# Reading a minibinder's interface with glutathione peroxidase

The target is a glutathione peroxidase from Nitrobacteraceae, and the sequence used here may be just one domain of it. The binder is a helical miniprotein of 94 residues.

Target sequence: MTETIENPPLPDRLSVDPRSPYYNEAVLQRDVGIRFKGAEKSNVEEYCVSEGWVRVPAGAAKDRHGNPLLIKLSGEVEPYYRD

Starting binder: SKKRLRIKIEGKLIIRRVVRKLRKSGISKKQINKFIKVGYKELKKLSKDKKFLNISKKELLKILLALILQKFSDLSMKAKMVVYKFEAEVIALQ

Predicted structure:
């Protein structure tokens, strides 16, 4: 079976974290954009369309290891490919 | 001081290695230049903070990359994936 180079279907949930079960390198290798509440949203680390949220860094907040804390923002999510 | 110099040298190597991965992945020169600028700014802050002068290479990697990603508000999901993948690979080798 030869796979095409066309964009795969955008998943319901996607994370940039390779340790996440929602990590998907084939999708992330394309240029994925996120519209959130009808507007372009940058700095997204994870999204879920069906549950209606994105995860983004919480400003300057950090955990005890210096990793950014992520917060969940609720709202309409529309992922798309920018090309 | 020697400890501050160690942090600067090790941090610069981390930044250079990530930049190489970003270039290979086709990330724009504009985003790469921003990554470098933010990276050196955060590294300078870390090297001046006595709390971080004795941290391990693994700890420096995690802290520095987290600080860069936190400050870099327009980094694409693709570029974030490249950075996190690099971090995971380096940690797995140690």

The target's site has a hydrophobic patch formed by Leu14, Val16, Leu28, Ile34, Val44 and Tyr47. Around it lie Tyr23, Glu25 and Gln29, and the polar Ser42, Asn43 and Glu45. The binder meets the target with helix 3, helix 4 and the loop between them.

All structures and changes in binding here are computed, and none has been checked by experiment. Each round makes substitutions in the binder and is compared with the current lead, the best design up to that point.

## The loop and its flanking helices

Problem, round 1: What does L67Q/L75W do, in helix 3 and the loop?

Solution: Predicted binding improves, and this becomes the current lead. Leu75 only grazes target Asn43, whereas Trp75 makes a backbone-to-backbone hydrogen bond with it. Position 67 loses a marginal contact with target Lys62. The new bond may steady the loop, though the two substitutions cannot be judged separately.

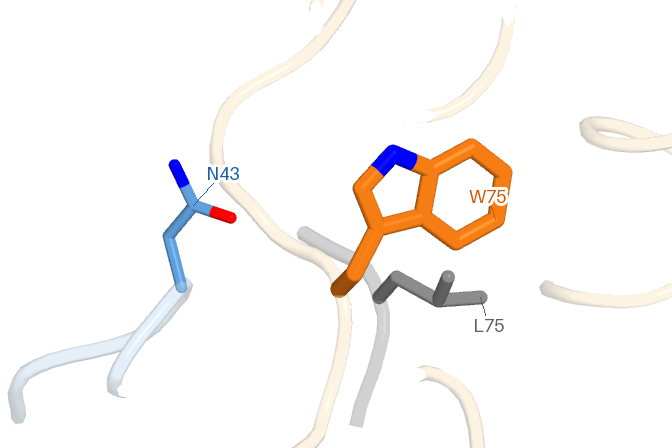
L75W beside target Asn43, with the old side chain gray, the new one orange and the target blue. Only one of the repeated predictions is pictured each time, with dashes for its possible hydrogen bonds; a bond that most other predictions lack is treated as absent in the text.

Problem, round 2: How does Q70E/S73K/K78Y/Y84R fare across both helices and the loop?

Solution: Predicted binding is far weaker, and the binder cannot be placed reliably. In the lead, Ser73, Lys78 and Tyr84 hydrogen-bond to target Ser42, Gln29 and Glu45, respectively. Disturbing them together may remove too much of what orients the binder.

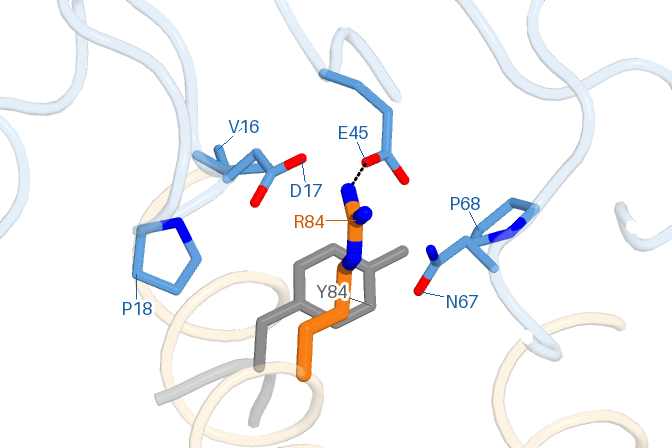
Y84R with target Val16, Pro18 and Glu45.

## Helix 4 and the hydrophobic patch

Problem, round 3: What follows from M81V/A88I in helix 4?

Solution: The design is less likely to bind, by the model. Val81 keeps target Tyr23 and Leu28 but trades Gln29 for Val16, while Ile88 adds target Arg19. Binder Lys78 and Lys85 also lose some packing. A short, branched valine may cover this surface less well than methionine.

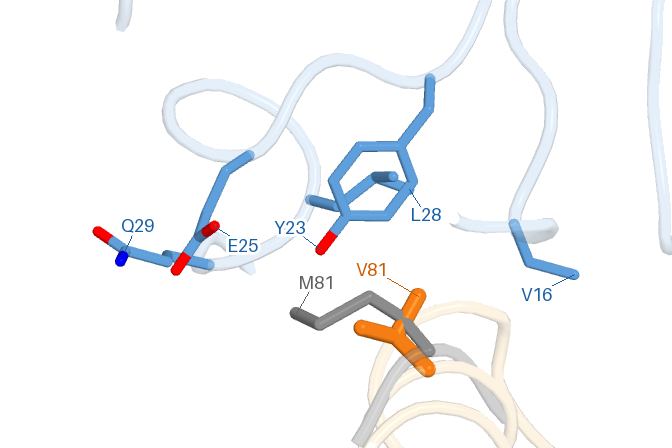
M81V among target Val16, Tyr23, Leu28 and Gln29.

Problem, round 4: What happens when M77V/M81L replaces both methionines?

Solution: Predicted binding drops sharply, leaving no dependable arrangement of the complex. The lead's Met77 reaches across the target's hydrophobic patch, from Leu14 to Tyr47. Both replacements are hydrophobic too, which suggests that length and shape matter here.

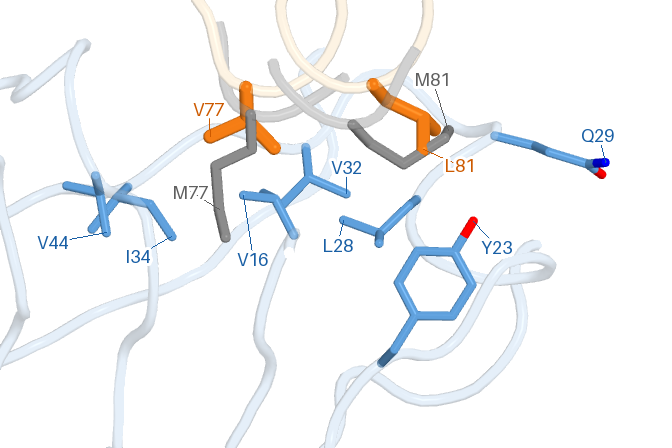
M77V/M81L with target Val16, Tyr23, Leu28, Ile34 and Val44.

## Where the loop joins helix 4

Problem, round 5: How does W75F/V82L compare with the lead?

Solution: It is computed to be unfavorable. Phe75 loses the backbone hydrogen bond to target Asn43, and position 82 has no stable target contact before or after. A side chain can influence where its backbone sits, which may explain the lost bond.

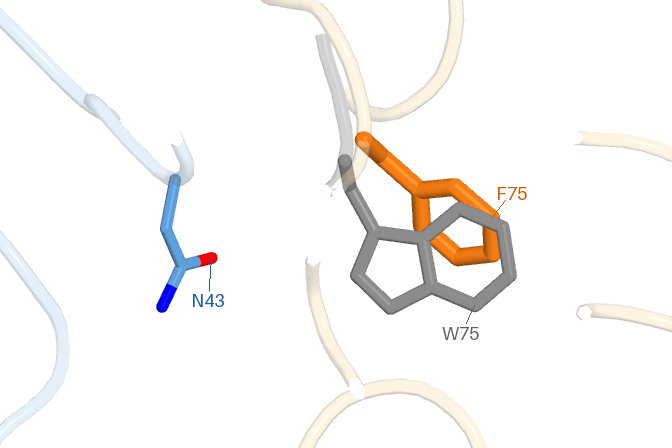
W75F next to target Asn43.

Problem, round 6: What is the effect of D74Y/M77I/K80W/Y84W?

Solution: Predicted binding is greatly reduced, and no trustworthy pose emerges. The lead's Lys80 hydrogen-bonds to target Asn43 and forms a salt bridge with Glu45. Tryptophan cannot supply that charge, and the added bulk and loss of Met77 may compound the damage.

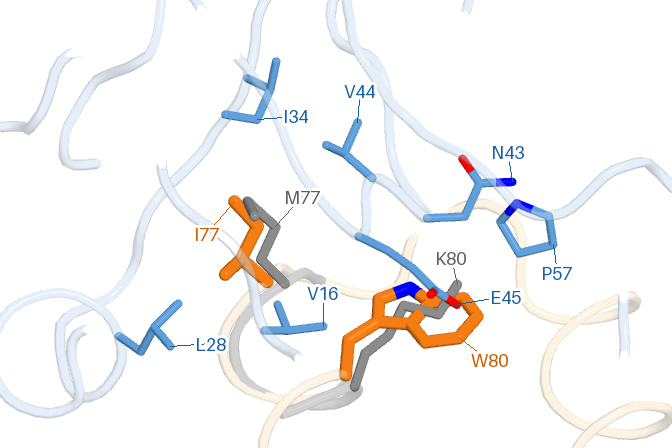
M77I/K80W with target Val16, Ile34, Asn43 and Glu45.

Problem, round 7: How does the loop respond to S73P/W75F?

Solution: Predicted binding is weaker. Pro73 gains a backbone hydrogen bond with target Asn43, but Ser73's bond to target Ser42 disappears and Phe75 makes no lasting contact. Binder Met77 also loses target Tyr47. The new bond apparently does not make up for these losses.

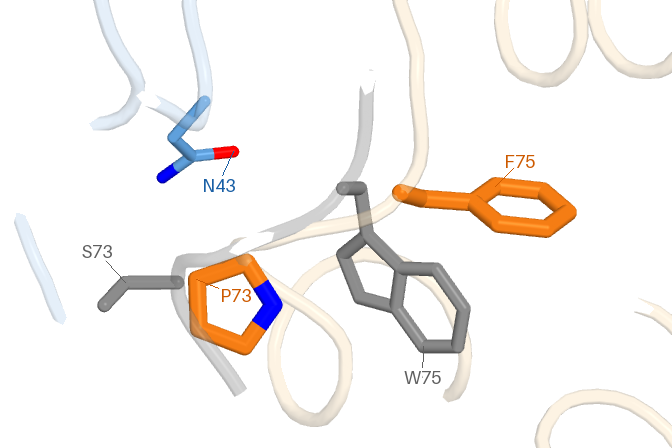
S73P/W75F beside target Asn43.

Problem, round 8: What does M77F/K78N do at the start of helix 4?

Solution: The design is much less likely to bind, by the model, and its placement is uncertain. A rigid ring may not fit where flexible Met77 does. Asparagine is also shorter than Lys78, which lies against target Gln29 and Asp31 and bonds to the Gln29 backbone.

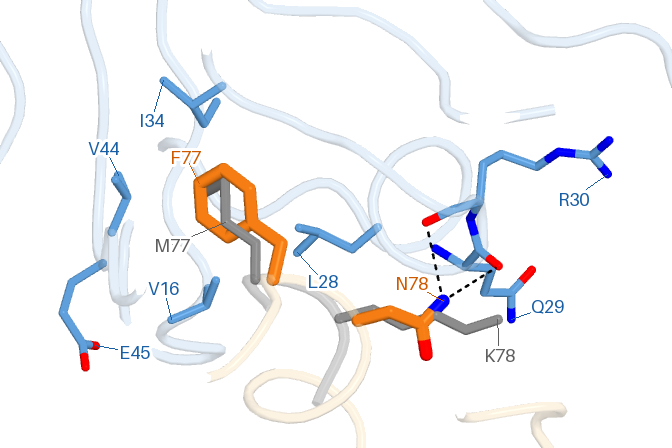
M77F/K78N with target Leu28, Gln29, Ile34 and Val44.

Problem, round 9: What comes of D74M/K78Y?

Solution: It is computed to be strongly unfavorable, with no convincing pose. Asp74 only brushes target Ser42 in the lead, so losing Lys78 beside the target's acidic Asp31 is a plausible cause, although it is not isolated.

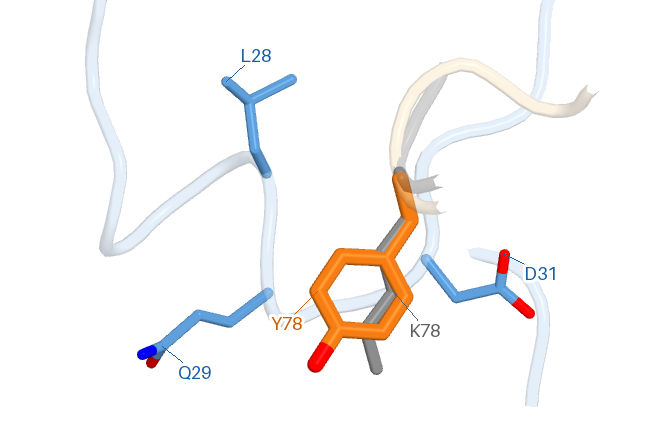
K78Y near target Leu28, Gln29 and Asp31.

Problem, round 10: Which way does W75M/S76H move the design?

Solution: Predicted binding is reduced. Met75 keeps the backbone bond to target Asn43, and His76 turns a marginal contact with target Arg82 into packing and a hydrogen bond. However, binder Ser73 loses its bond to target Ser42, so a gain at one end of the loop may cost the other end.

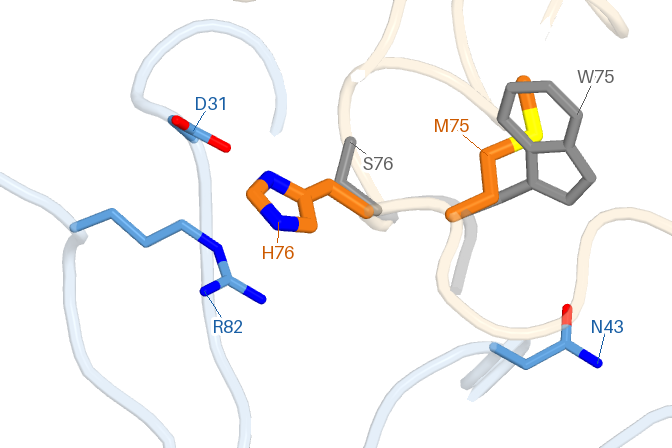
W75M/S76H with target Asp31, Asn43 and Arg82.

## Along helix 4 and back to helix 3

Problem, round 11: What does Q70I/K80H do, with a substitution in each helix?

Solution: Predicted binding is much weaker. His80 still touches target Val16 and hydrogen-bonds to Glu45, but the salt bridge and the Asn43 contacts are gone. Position 70 shifts from target Ala60 to Gly59. Histidine, shorter and mostly neutral, is probably a poor stand-in for lysine.

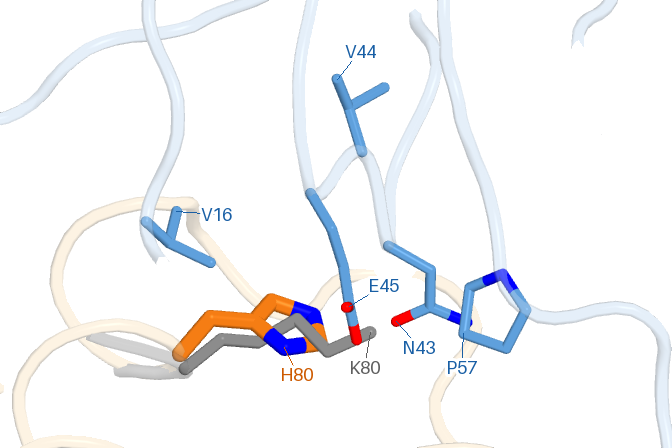
K80H with target Val16, Asn43 and Glu45.

Problem, round 12: How does K78R/M81N turn out?

Solution: The pair is computed to be highly unfavorable. Arg78 keeps the charge but loses the bond to the target's Gln29 backbone and the contact with Asp31. Asn81 hydrogen-bonds to target Tyr23 but gives up Gln29, and its polar amide may suit target Leu28 poorly.

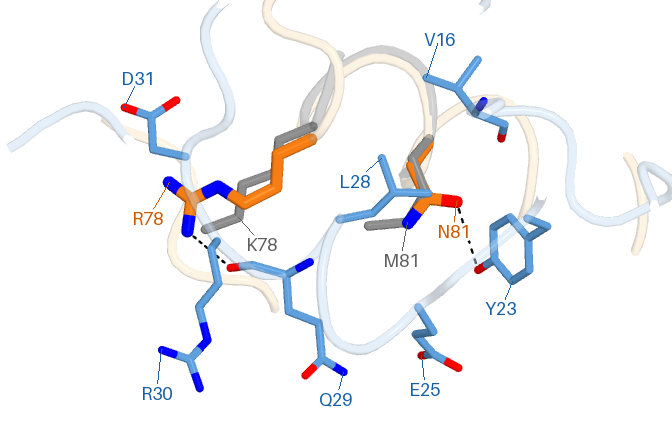
K78R/M81N with target Tyr23, Leu28, Gln29 and Arg30.

Problem, round 13: What happens with S73E/M81F?

Solution: Predicted binding is stronger, and both substitutions join the current lead. Phe81 keeps methionine's contacts with target Tyr23, Leu28 and Gln29 and adds Glu25. Glu73 loses the bond to target Ser42, and binder Met77 loses target Leu28. The ring's broader coverage may outweigh those losses.

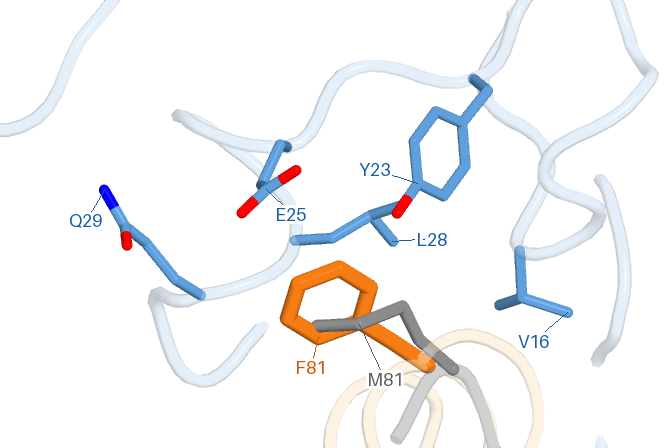
M81F among target Tyr23, Glu25, Leu28 and Gln29.

Problem, round 14: How does I63K/Q70S/D74G/Y84K fare?

Solution: The design is more likely to bind, by the model, and becomes the current lead. Like tyrosine, Lys84 rests against target Val16 and Pro18, but it replaces a hydrogen bond to Glu45 with a salt bridge. Binder Glu73 regains the backbone bond to target Ser42. Ser70 gives up packing with target Ala60 and a bond to Lys62, while positions 63 and 74 make little or no contact. The new charge pair may help, but the credit belongs to the set.

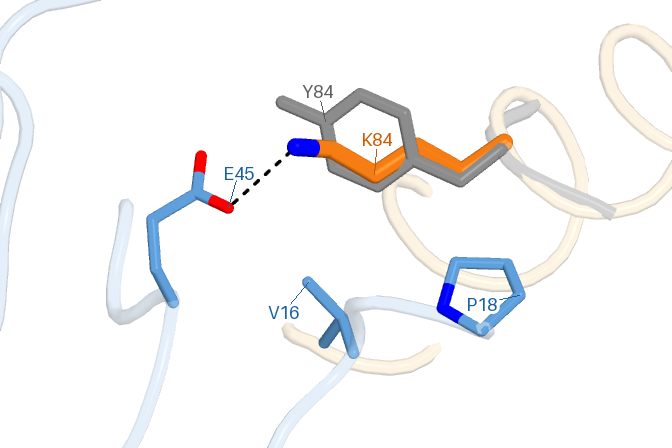
Y84K with target Val16, Pro18 and Glu45.

## Facing the target's Glu25 and Gln29

Problem, round 15: What is the result of A66I/K78R/F81L/K85F?

Solution: Predicted binding falls steeply, and the complex has no reliable pose. The set removes Phe81's ring and Lys85's salt bridge to target Glu25 while also altering Lys78. All three face the same stretch of the target, so the effects may add up.

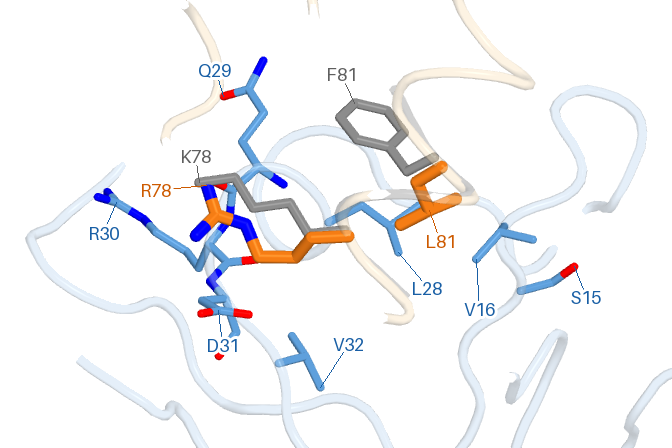
K78R/F81L laid onto the earlier design's pose, with target Val16, Leu28, Gln29 and Asp31.

Problem, round 16: What does F81N/K85R change?

Solution: The design is far less likely to bind, by the model. Arg85 keeps the salt bridge to target Glu25 but not the packing. Asn81 bonds to the target's Val16 backbone yet loses Glu25 and Gln29. As in round 12, a new hydrogen bond seems a poor trade for nonpolar coverage.

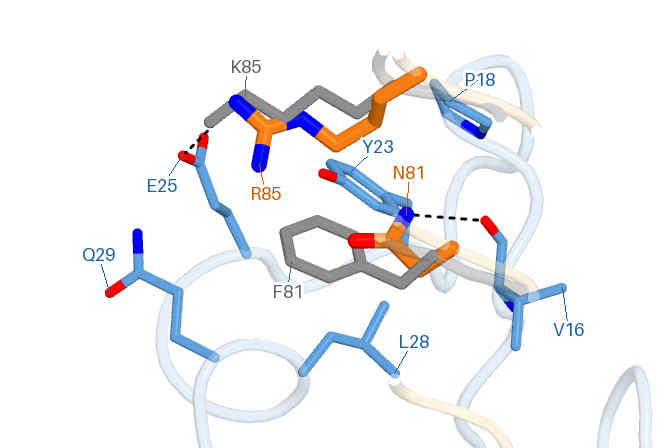
F81N/K85R with target Val16, Tyr23, Glu25 and Leu28.

Problem, round 17: How does A66Q/E73A/F81I/K85D compare?

Solution: Predicted binding is far weaker, with no clear placement on the target. Asp85 would bring a negative charge toward target Glu25, and isoleucine lacks phenylalanine's broad face. Either could contribute.

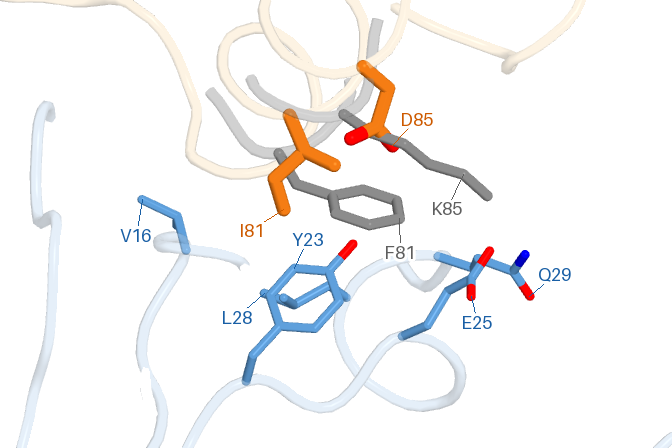
F81I/K85D with target Tyr23, Glu25, Leu28 and Gln29.

## Around the ends of the loop

Problem, round 18: What does K71G/A79D do on either side of the loop?

Solution: Predicted binding is essentially unchanged, so the lead stays. Neither position holds a steady contact with the target before or after, which fits the result.

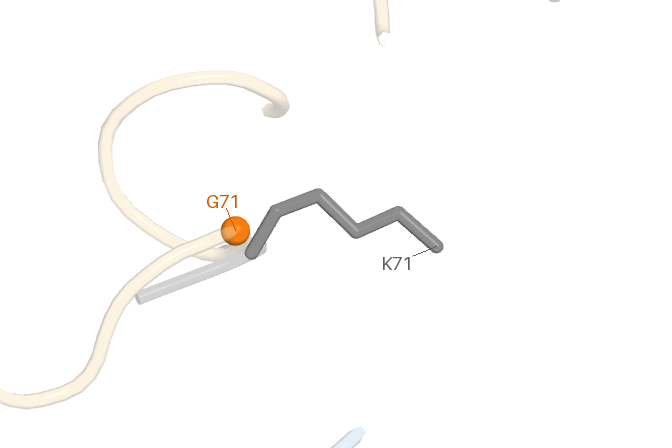
K71G, with no target residue close enough to be drawn.

Problem, round 19: What about K71G/S76D?

Solution: Predicted binding is again about the same, and the pair is not kept. Ser76 only skims target Asp31 and Arg82, whereas Asp76 forms a salt bridge with Arg82 and sits near the like-charged Asp31. Attraction and repulsion may cancel.

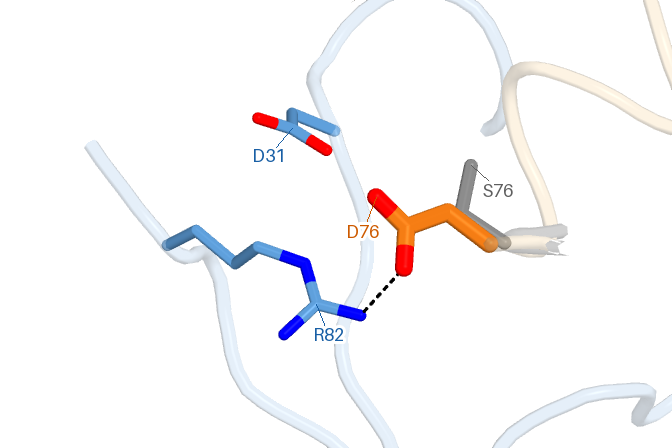
S76D with target Asp31 and Arg82.

## What this target wants from a binder

The best design is the lead from round 14, carrying I63K/L67Q/Q70S/S73E/D74G/L75W/M81F/Y84K. Its predicted binding is far stronger than the starting design's, and its interface is modelled with confidence.

Final binder: SKKRLRIKIEGKLIIRRVVRKLRKSGISKKQINKFIKVGYKELKKLSKDKKFLNISKKELLKKLLAQILSKFEGWSMKAKFVVKKFEAEVIALQ

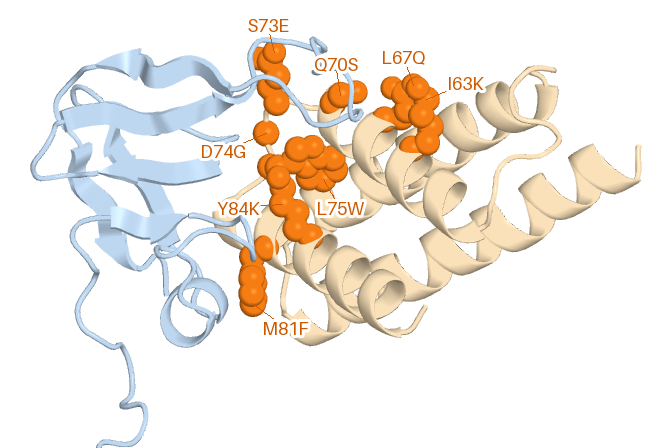
The final complex, with the target pale blue, the binder pale orange and side chains that differ from the start as orange spheres.

Every round changes several residues, so preferences at single positions are inferences. The predictions favor a hydrophobic center on binder helix 4: a long, flexible Met77 against target Leu14, Val16, Ile34, Val44 and Tyr47, and an aromatic Phe81 across target Tyr23, Glu25, Leu28 and Gln29.

Around that center they favor lysines, whose carbon chains can pack while their charged tips bond. Binder Lys80 and Lys84 pair with target Glu45, Lys85 pairs with target Glu25, and Lys78 reaches the target's Gln29 backbone. In the loop, they favor backbone hydrogen bonds from Glu73 and Trp75 to target Ser42 and Asn43.

The predictions disfavor designs with branched or aromatic residues at binder position 77, smaller aliphatic or polar residues at 81, phenylalanine at 75, or replacements for Lys78, Lys80 or Lys85, even arginine. New contacts at the edge, such as those to target Arg19 or Arg82, bring no predicted gain in the combinations tried.